A nanobody against a bAvd-like domain-containing protein

The surface this nanobody covers is mostly helical, a patch of aliphatic side chains and an exposed glycine, with lysines close by. It belongs to a bAvd-like domain-containing protein from the Parcubacteria group, and the sequence here may be just one domain. All structures and outcomes below come from prediction, and none from experiment.

Target: MPVFIHLKELYISWHSKFYKFPKTSKFSIGTKIDSLFVYSIEQVSLANITYNIEKLGHIKIALSSIDTLKVFLQIAWELGLVETKHYSELSEKIDVVGKMLGGWYGQTLKQNSPAKAREK

Starting nanobody: QVQLVESGGGLVQAGGSLRLSCAASGATGIMELMTWFRQAPGKEREFVAAVGEDGDEKTYLPSVKGRFTISRDNAKNTVYLQMSSLKPEDTAVYYCGGLLVTYTERPTARYYWGQGTQVTVSS

A model of the two together, with the target as the first chain:
């Protein structure tokens, strides 16, 4: 699953810097960003095993979580919590993930195939 | 409780037209996606058309493109399927569907189905 691999790599990159946040930021904006990453991964995993049209719901939630993640990551960068080079790398990869989720949403709707657990 | 109710089905001769309606009630917002599916006897349910939240993004099954038009009226929380140049192979139960996303601290999504309306196209 290409989008899952991209999300996983993105989360690992984020996480490598997250636990170095000052405590006041770690347990606020840092935790929010981390939760959005984890939730996006959860929703992609659920989409992979969902049999019916509700697969689209999981993909849409993952997209929404990614969009919200971009906003908080930009704020973290503006607060000086994320270095500019790392922010640029994360933002570029988040955009790739967003395009992949959007394409998957459209393809799933158009094909109208039952999402089968065995398709992965 | 969110409910989708279809209407406008019936018997029509080949070449004729029908307009299906589907009203959503109990939704706390505008549905992200509204859809029409159909199921002919002995076949699996198949996608017919979809329309996005603002009415601009439309997708059609290739065999109905140019003959069917999906639209929506968000003020009435209603989706329509205008069917023209109907063929006997369009005979099916037509189901309305809708995707509602709840934007809270932890967004959730649920897809709702109508009970279906019969469309029969005689030759």
């Amino acid at each position: 699953m290409p989008v899952f691999i991209h999300l996983k790599e993105l989360y690992i990159s984020w996480h490598s810097k997250f636990y170095k946040f000052p405590k006041t930021s770690k347990f606020s904006i840092g935790t929010k960003i981390d939760s959005l990453f984890v939730y996006s991964i959860e929703q992609v995993s659920l989409a992979n095993i969902t049999y019916n049209i509700e697969k689209l719901g999981h993909i849409k939630i993952a997209l929404s979580s990614i969009d919200t993640l971009k906003v908080f990551l930009q704020i973290a960068w503006e607060l000086g919590l994320v270095e500019t080079k790392h922010y640029s790398e994360l933002s570029e990869k988040i955009d790739v993930v967003g395009k992949m989720l959007g394409g998957w949403y459209g393809q799933t709707l158009k094909q109208n195939s039952p999402a089968k657990a065995r398709e992965k | 409780q969110v409910q989708l109710v279809e209407s406008g089905g019936g018997l029509v001769q080949a070449g004729g037209s029908l307009r299906l309606s589907c009203a959503a009630s109990g939704a706390t917002g505008i549905m992200e996606l509204m859809t029409w599916f159909r199921q002919a006897p002995g076949k699996e349910r198949e996608f017919v058309a979809a329309v996005g939240e603002d009415g601009d993004e439309k997708t059609y099954l290739p065999s109905v493109k140019g003959r069917f038009t999906i639209s929506r009226d968000n003020a009435k929380n209603t989706v329509y399927l205008q069917m023209s140049s109907l063929k006997p192979e369009d005979t099916a139960v037509y189901y309305c569907g809708g995707l509602l996303v709840t934007y809270t601290e932890r967004p959730t999504a649920r897809y709702y189905w109508g009970q279906g309306t019969q469309v029969t196209v005689s030759s």

Numbering runs sequentially along each chain and follows no antibody scheme. Substitutions are always in the binder, and each candidate is compared with its parent, the best design so far.

Candidate 1 is A50L+R106I+P107W+A109E. In CDR2, Ala50 rests on target Leu109. In CDR3, Arg106 meets target Tyr39 and forms a salt bridge with target Glu42, the Pro107 backbone hydrogen-bonds to the same tyrosine, and Ala109 covers target Gly57 and Ile61. The candidate is flagged as probably looser than the parent in the prediction. It has no reliable pose, though enlarging two closely packed alanines may crowd the interface.

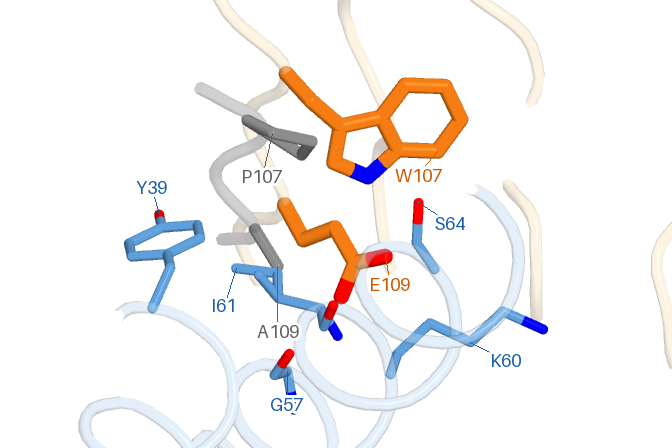
A109E and P107W overlaid on the parent's pose near target Tyr39, Gly57 and Ile61, with old side chains gray, new ones orange and target residues blue. These views use one predicted model apiece and draw its polar contacts as dashes; the description keeps to bonds found in a majority of the models.

Candidate 2, Y103S+R106S+P107R, changes Arg106 and Pro107 again, along with CDR3 Tyr103, which grazes target Lys60 and Ser64. Predicted affinity decreases relative to the parent. The new contacts are uncertain, but serine cannot keep the salt bridge to target Glu42, which may contribute.

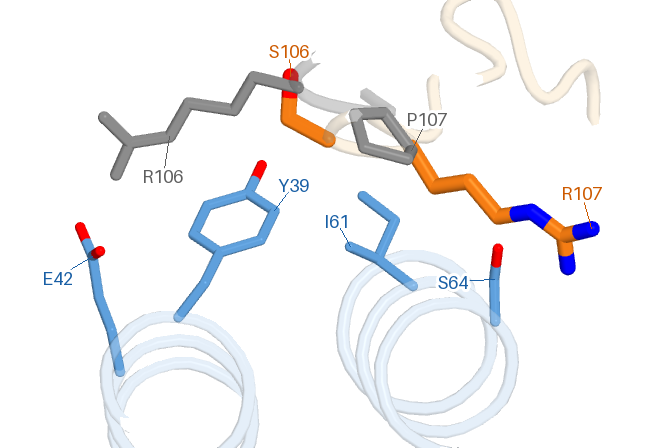
P107R and R106S overlaid on the parent's pose near target Tyr39, Glu42 and Ile61.

Candidate 3 is Y111R, at a CDR3 tyrosine that lies against target Ile53. Of the two designs, the better predicted binder is the parent, by far. The variant cannot be placed with confidence. A flexible, charged arginine is presumably a poor replacement for an aromatic ring on a hydrophobic surface.

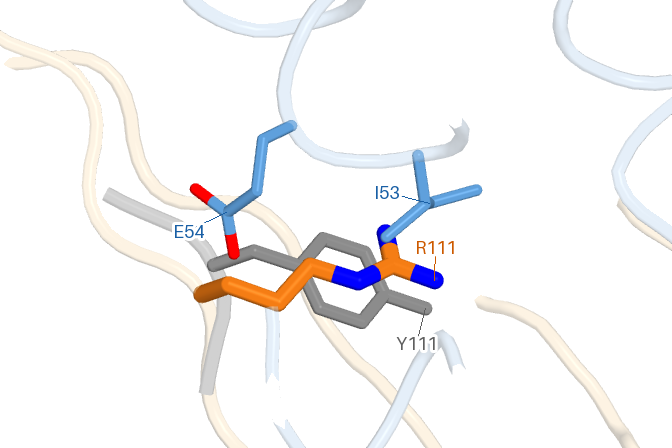
Y111R beside target Ile53 and Glu54.

Candidate 4, A50V+E105D+P107V, alters the alanine on target Leu109, a CDR3 glutamate that brushes target Lys32, and the proline bonded to target Tyr39. With these changes, predicted affinity falls. No dependable pose emerges, so the cost cannot be traced to any one substitution.

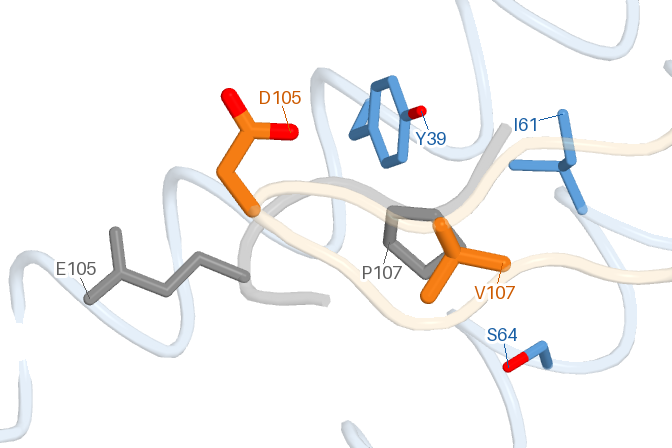
P107V and E105D with target Tyr39, Ile61 and Ser64.

Candidate 5 is D56G+P107I+A109P. Binder Asp56, in CDR2, has no stable contact, while Pro107 meets target Tyr39 and Ala109 meets target Gly57 and Ile61. The prediction flags this one as probably looser than the parent. Its placement is unresolved. Every change adds or removes a glycine or proline, so altered loop shape is a possible cause.

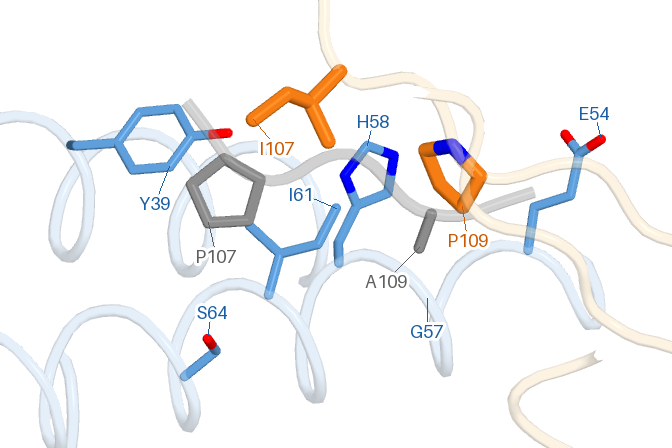
A109P and P107I with target Tyr39, Gly57, His58 and Ile61.

Candidate 6 is E32P+L33T+V101P+Y111M. In CDR1, Glu32 forms a salt bridge with target Lys60 and Leu33 touches target Leu109. In CDR3, Val101 skims that lysine and Tyr111 covers target Ile53. Computed affinity is greatly decreased relative to the parent, and no pose is trustworthy. Losing a charge, a leucine and a ring while gaining two prolines offers several explanations that cannot be separated.

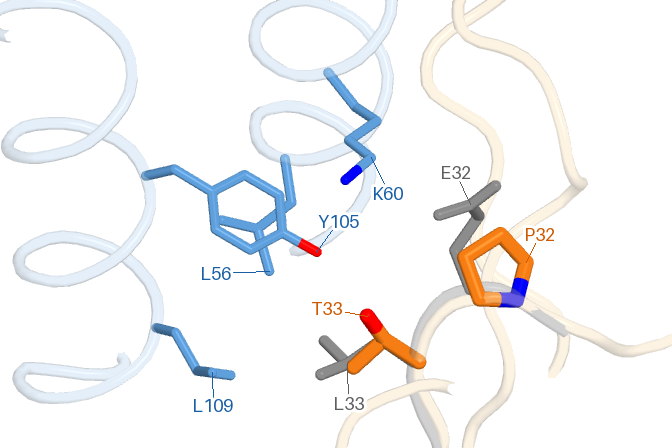
L33T and E32P overlaid on the parent's pose near target Lys60, Tyr105 and Leu109.

Candidate 7, Y103V+R106K+Y111R, replaces the tyrosine near target Lys60 and Ser64, the arginine paired with target Glu42, and the tyrosine on target Ile53. Between parent and variant, the parent is predicted to bind far better. The variant's contacts are unknown, but Y111R was very costly alone and may be enough to explain this.

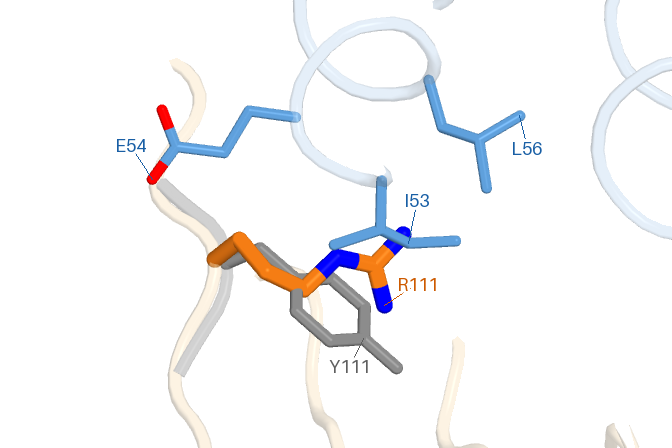
Y111R overlaid on the parent's pose near target Ile53, Glu54 and Leu56.

Candidate 8, still built on the starting design, is G52E+T59D+A109P+Y111F. In CDR2, Gly52 has no lasting contact and Thr59 leans on target Lys110. In CDR3, Ala109 covers target Gly57 and Ile61, and Tyr111 covers target Ile53. Through these substitutions predicted affinity rises, and the candidate becomes the parent.

The new Glu52 forms a salt bridge with target Lys60 and a hydrogen bond to target Tyr105, and Asp59 pairs with target Lys110. Pro109 adds target His58 to alanine's contacts, and Phe111 stays on target Ile53. Elsewhere, binder Pro107 gains target Ile61 but loses its hydrogen bond, Arg106 leaves target Tyr39, and Glu32 gives up its salt bridge. Matching acids to the lysines plausibly helps, though this comparison alone credits no single change.

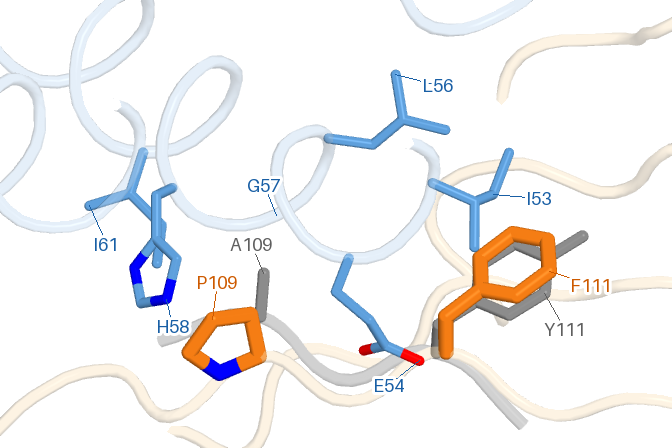
A109P and Y111F against target Ile53, Gly57, His58 and Ile61.

Candidate 9 is E32I, at the CDR1 glutamate that still lies against target Lys60. It is flagged as probably looser than the new parent in the prediction. Isoleucine keeps the contact, while binder Pro107 slips off target Ile61. A negative charge near the lysine may be useful even without a salt bridge.

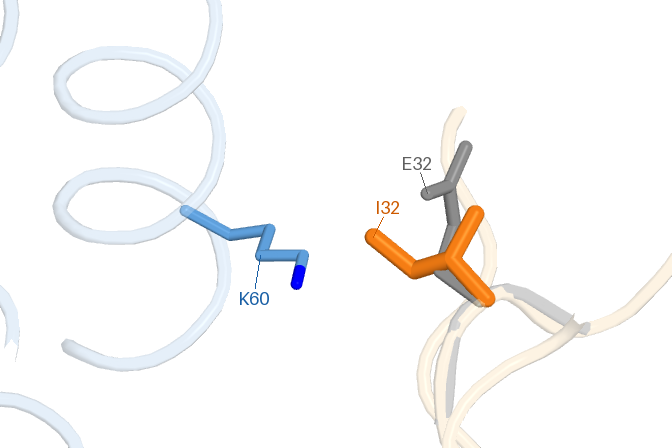
E32I beside target Lys60.

Candidate 10, E52G, removes the glutamate bonded to target Lys60 and Tyr105. Modelled affinity decreases relative to the parent. The restored glycine makes no persistent contact. Because this reversion isolates one change from candidate 8, it supports a contribution from Glu52 itself, probably through those polar bonds.

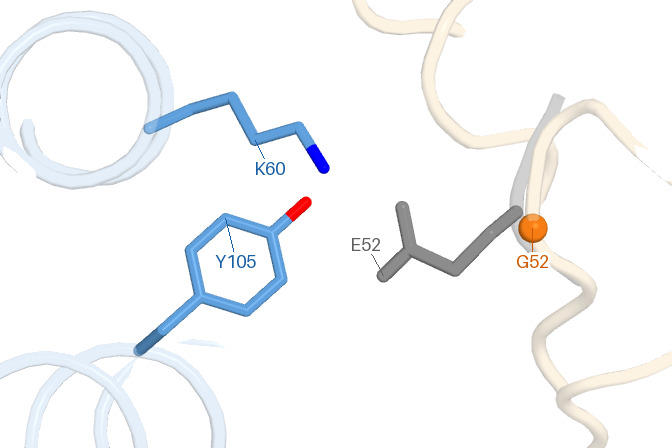
E52G with target Lys60 and Tyr105.

Candidate 11 is P109R, at the proline seated on target Gly57, His58 and Ile61. Of the two, the parent is expected to be much the better binder. The variant finds no convincing pose. A glycine lets a partner approach the helix closely, and this spot probably suits a compact ring better than a long, charged chain.

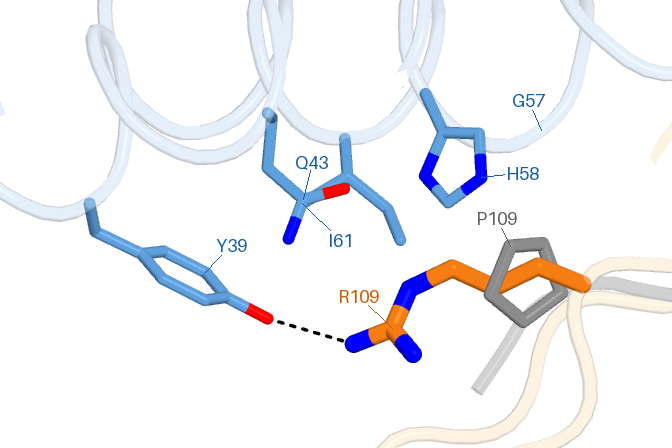
P109R with target Tyr39, Gln43, Gly57, His58 and Ile61.

Candidate 12 is L33V+P107A+F111L. In this parent, Leu33 lightly touches target Leu56, Tyr105 and Leu109, Pro107 rests on target Tyr39 and Ile61, and Phe111 covers target Ile53. With the binder so modified, predicted affinity falls steeply. The pose is uncertain, but all three side chains shrink, suggesting a loss of hydrophobic packing.

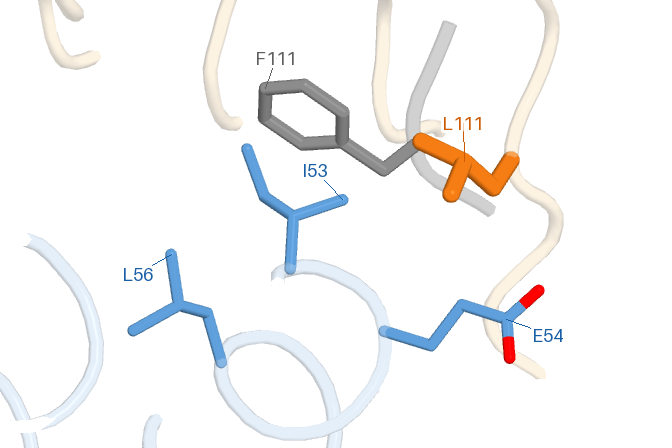
F111L beside target Ile53, Glu54 and Leu56.

Candidate 13, L99V, shortens the CDR3 leucine lying over target Gly57. The prediction flags it as probably far looser than the parent, with no secure placement. Valine is also hydrophobic, so shape is the likely issue: it branches earlier and may not reach a helix position that offers no side chain in return.

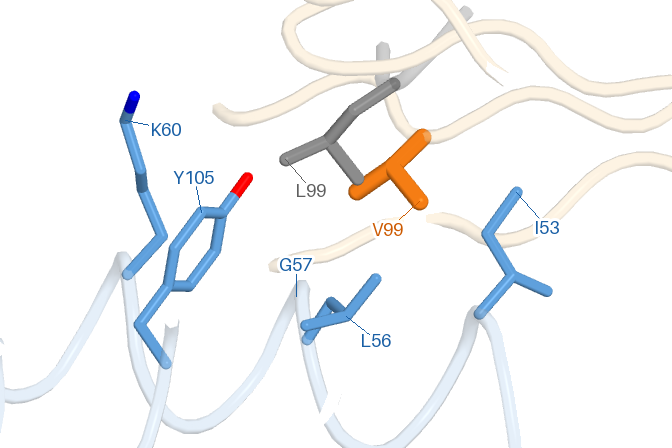
L99V with target Leu56, Gly57 and Tyr105.

Candidate 14 is V101I, at a CDR3 valine that only just reaches target Ile61. Predicted affinity increases relative to the parent, and the substitution is carried forward. Isoleucine now packs against target Ile61. Its extra carbon seems to close a small gap while preserving valine's branching next to the backbone.

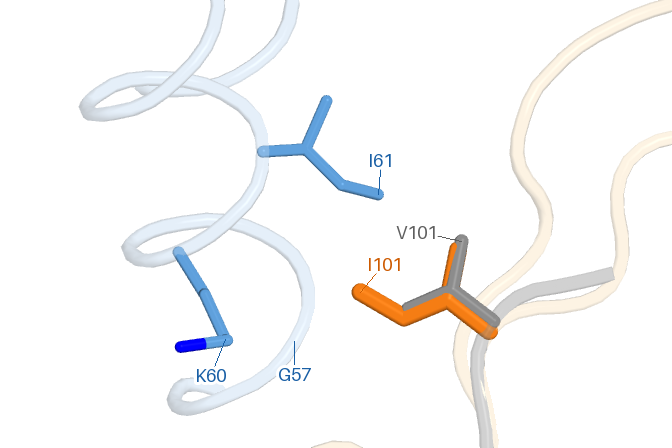
V101I with target Gly57, Lys60 and Ile61.

Candidate 15, L33W+I101L+P107I, changes the leucine on target Leu109 and the isoleucine and proline on target Ile61. The better binder of the pair is predicted to be the parent, by a wide margin. The new contacts cannot be assigned. Tryptophan may be too bulky here, but either CDR3 change could also matter.

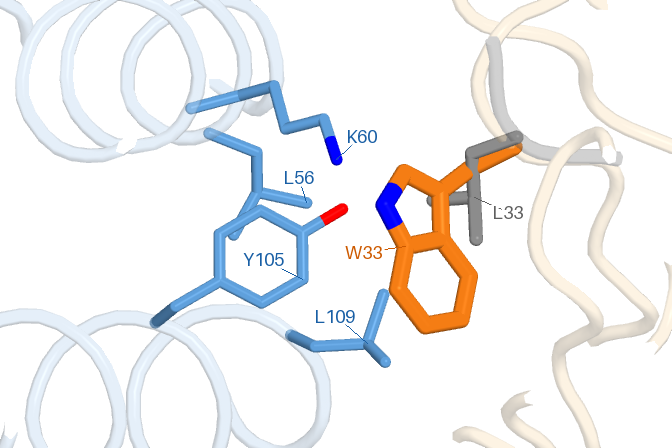
L33W near target Leu56, Lys60, Tyr105 and Leu109.

Candidate 16 is T35A+P107V+T108P. In CDR1, Thr35 grazes target Leu109. In CDR3, Pro107 touches target Ile61, and Thr108 has no regular partner. Through these changes computed affinity rises, and this design becomes the parent.

Ala35 still only grazes the leucine, and neither Val107 nor Pro108 holds a contact, so the new side chains do not directly explain the gain. Elsewhere, Leu33 settles on target Tyr105, Ile101 reaches target Lys60, and the Phe111 backbone hydrogen-bonds to target Glu54. Framework Phe37 leaves target Ile53, and Arg106 loses its salt bridge to target Glu42. Moving the proline along by one position may reshape CDR3 and reseat the binder.

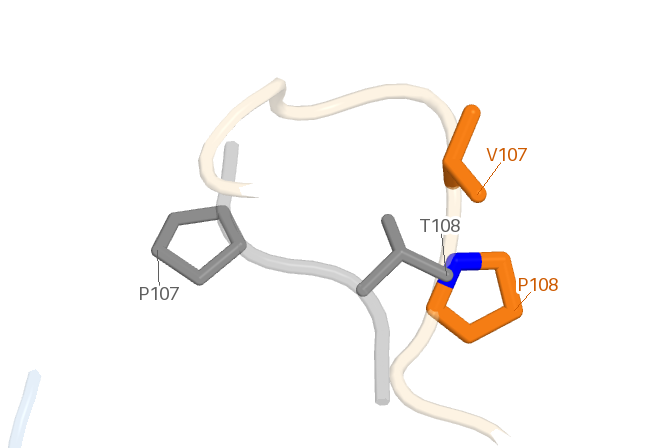
P107V and T108P, with the old binder overlaid on the new pose and no target residue near enough to draw.

Candidate 17 is L33R, at the leucine now resting on target Tyr105 and Leu109. It is flagged as probably much looser than the parent in the prediction. No pose is well supported. The likely difficulty is putting a charge into a largely nonpolar contact.

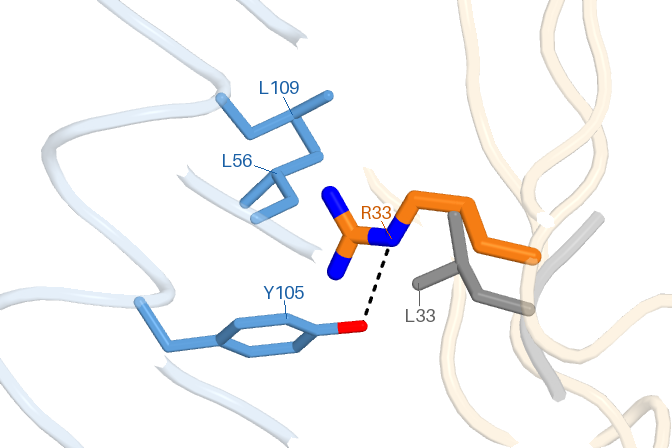
L33R with target Leu56, Tyr105 and Leu109.

Candidate 18 is L33D+A35V+E52W+R110N. It changes that same leucine, the alanine near target Leu109, the glutamate bonded to target Lys60 and Tyr105, and a CDR3 arginine that brushes target Glu54. Predicted affinity is sharply decreased relative to the parent. The arrangement of the complex is unclear, but the result agrees with the costs of replacing binder Leu33 and Glu52 individually.

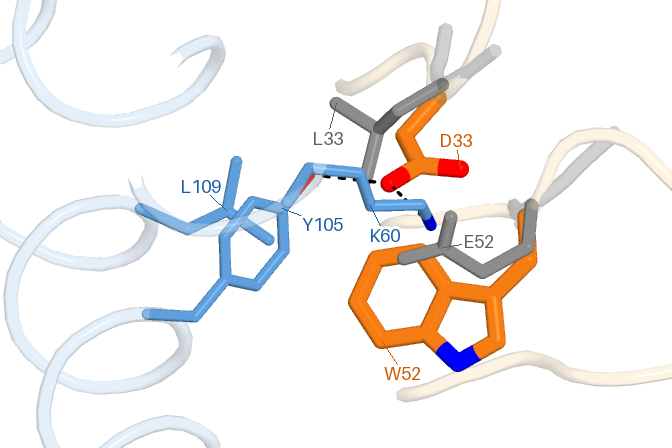
L33D and E52W with target Lys60, Tyr105 and Leu109.

The best design overall is candidate 16, which carries T35A+G52E+T59D+V101I+P107V+T108P+A109P+Y111F. Its interface is modelled with confidence, and it is predicted to bind far better than the starting nanobody.

Final nanobody: QVQLVESGGGLVQAGGSLRLSCAASGATGIMELMAWFRQAPGKEREFVAAVEEDGDEKDYLPSVKGRFTISRDNAKNTVYLQMSSLKPEDTAVYYCGGLLITYTERVPPRFYWGQGTQVTVSS

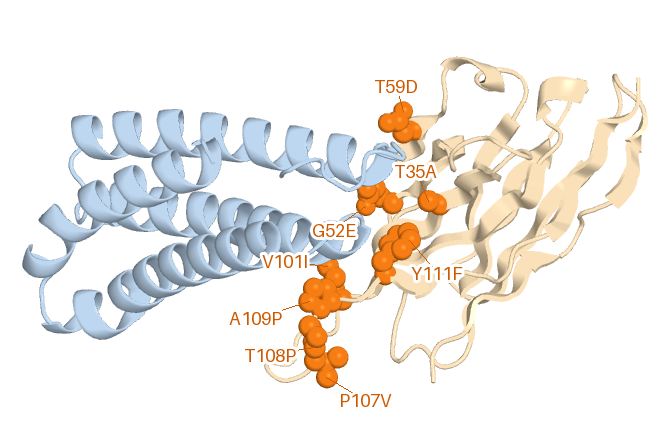
The whole final complex, with the target pale blue, the binder pale orange and side chains that differ from the start as orange spheres.

The predictions favor a binder that lays closely fitted nonpolar side chains along the target helix from Ile53 to Ile61. Binder position 99 wants the reach of leucine over target Leu56 and Gly57, and position 101 prefers isoleucine to valine against target Ile61. A compact proline at 109 fits over target Gly57, His58 and Ile61. An aromatic ring at 111 covers target Ile53 together with framework Trp113. Nearby, binder Leu33 and framework Phe47 give target Leu109 hydrophobic partners.

The predictions also favor acids facing the target's lysines. Binder Glu52, bonded to target Lys60 and Tyr105, has the most direct support. Binder Glu53 pairs with the same lysine in the final model, and glutamate is preferred to isoleucine at binder position 32. Binder Asp59 pairs with target Lys110, though its contribution is never isolated. The starting bonds to target Tyr39 and Glu42 appear dispensable.

The changes to avoid, by these predictions, are arginine at binder positions 33, 109 or 111, shortening Leu99 to valine, and removing the acids near target Lys60.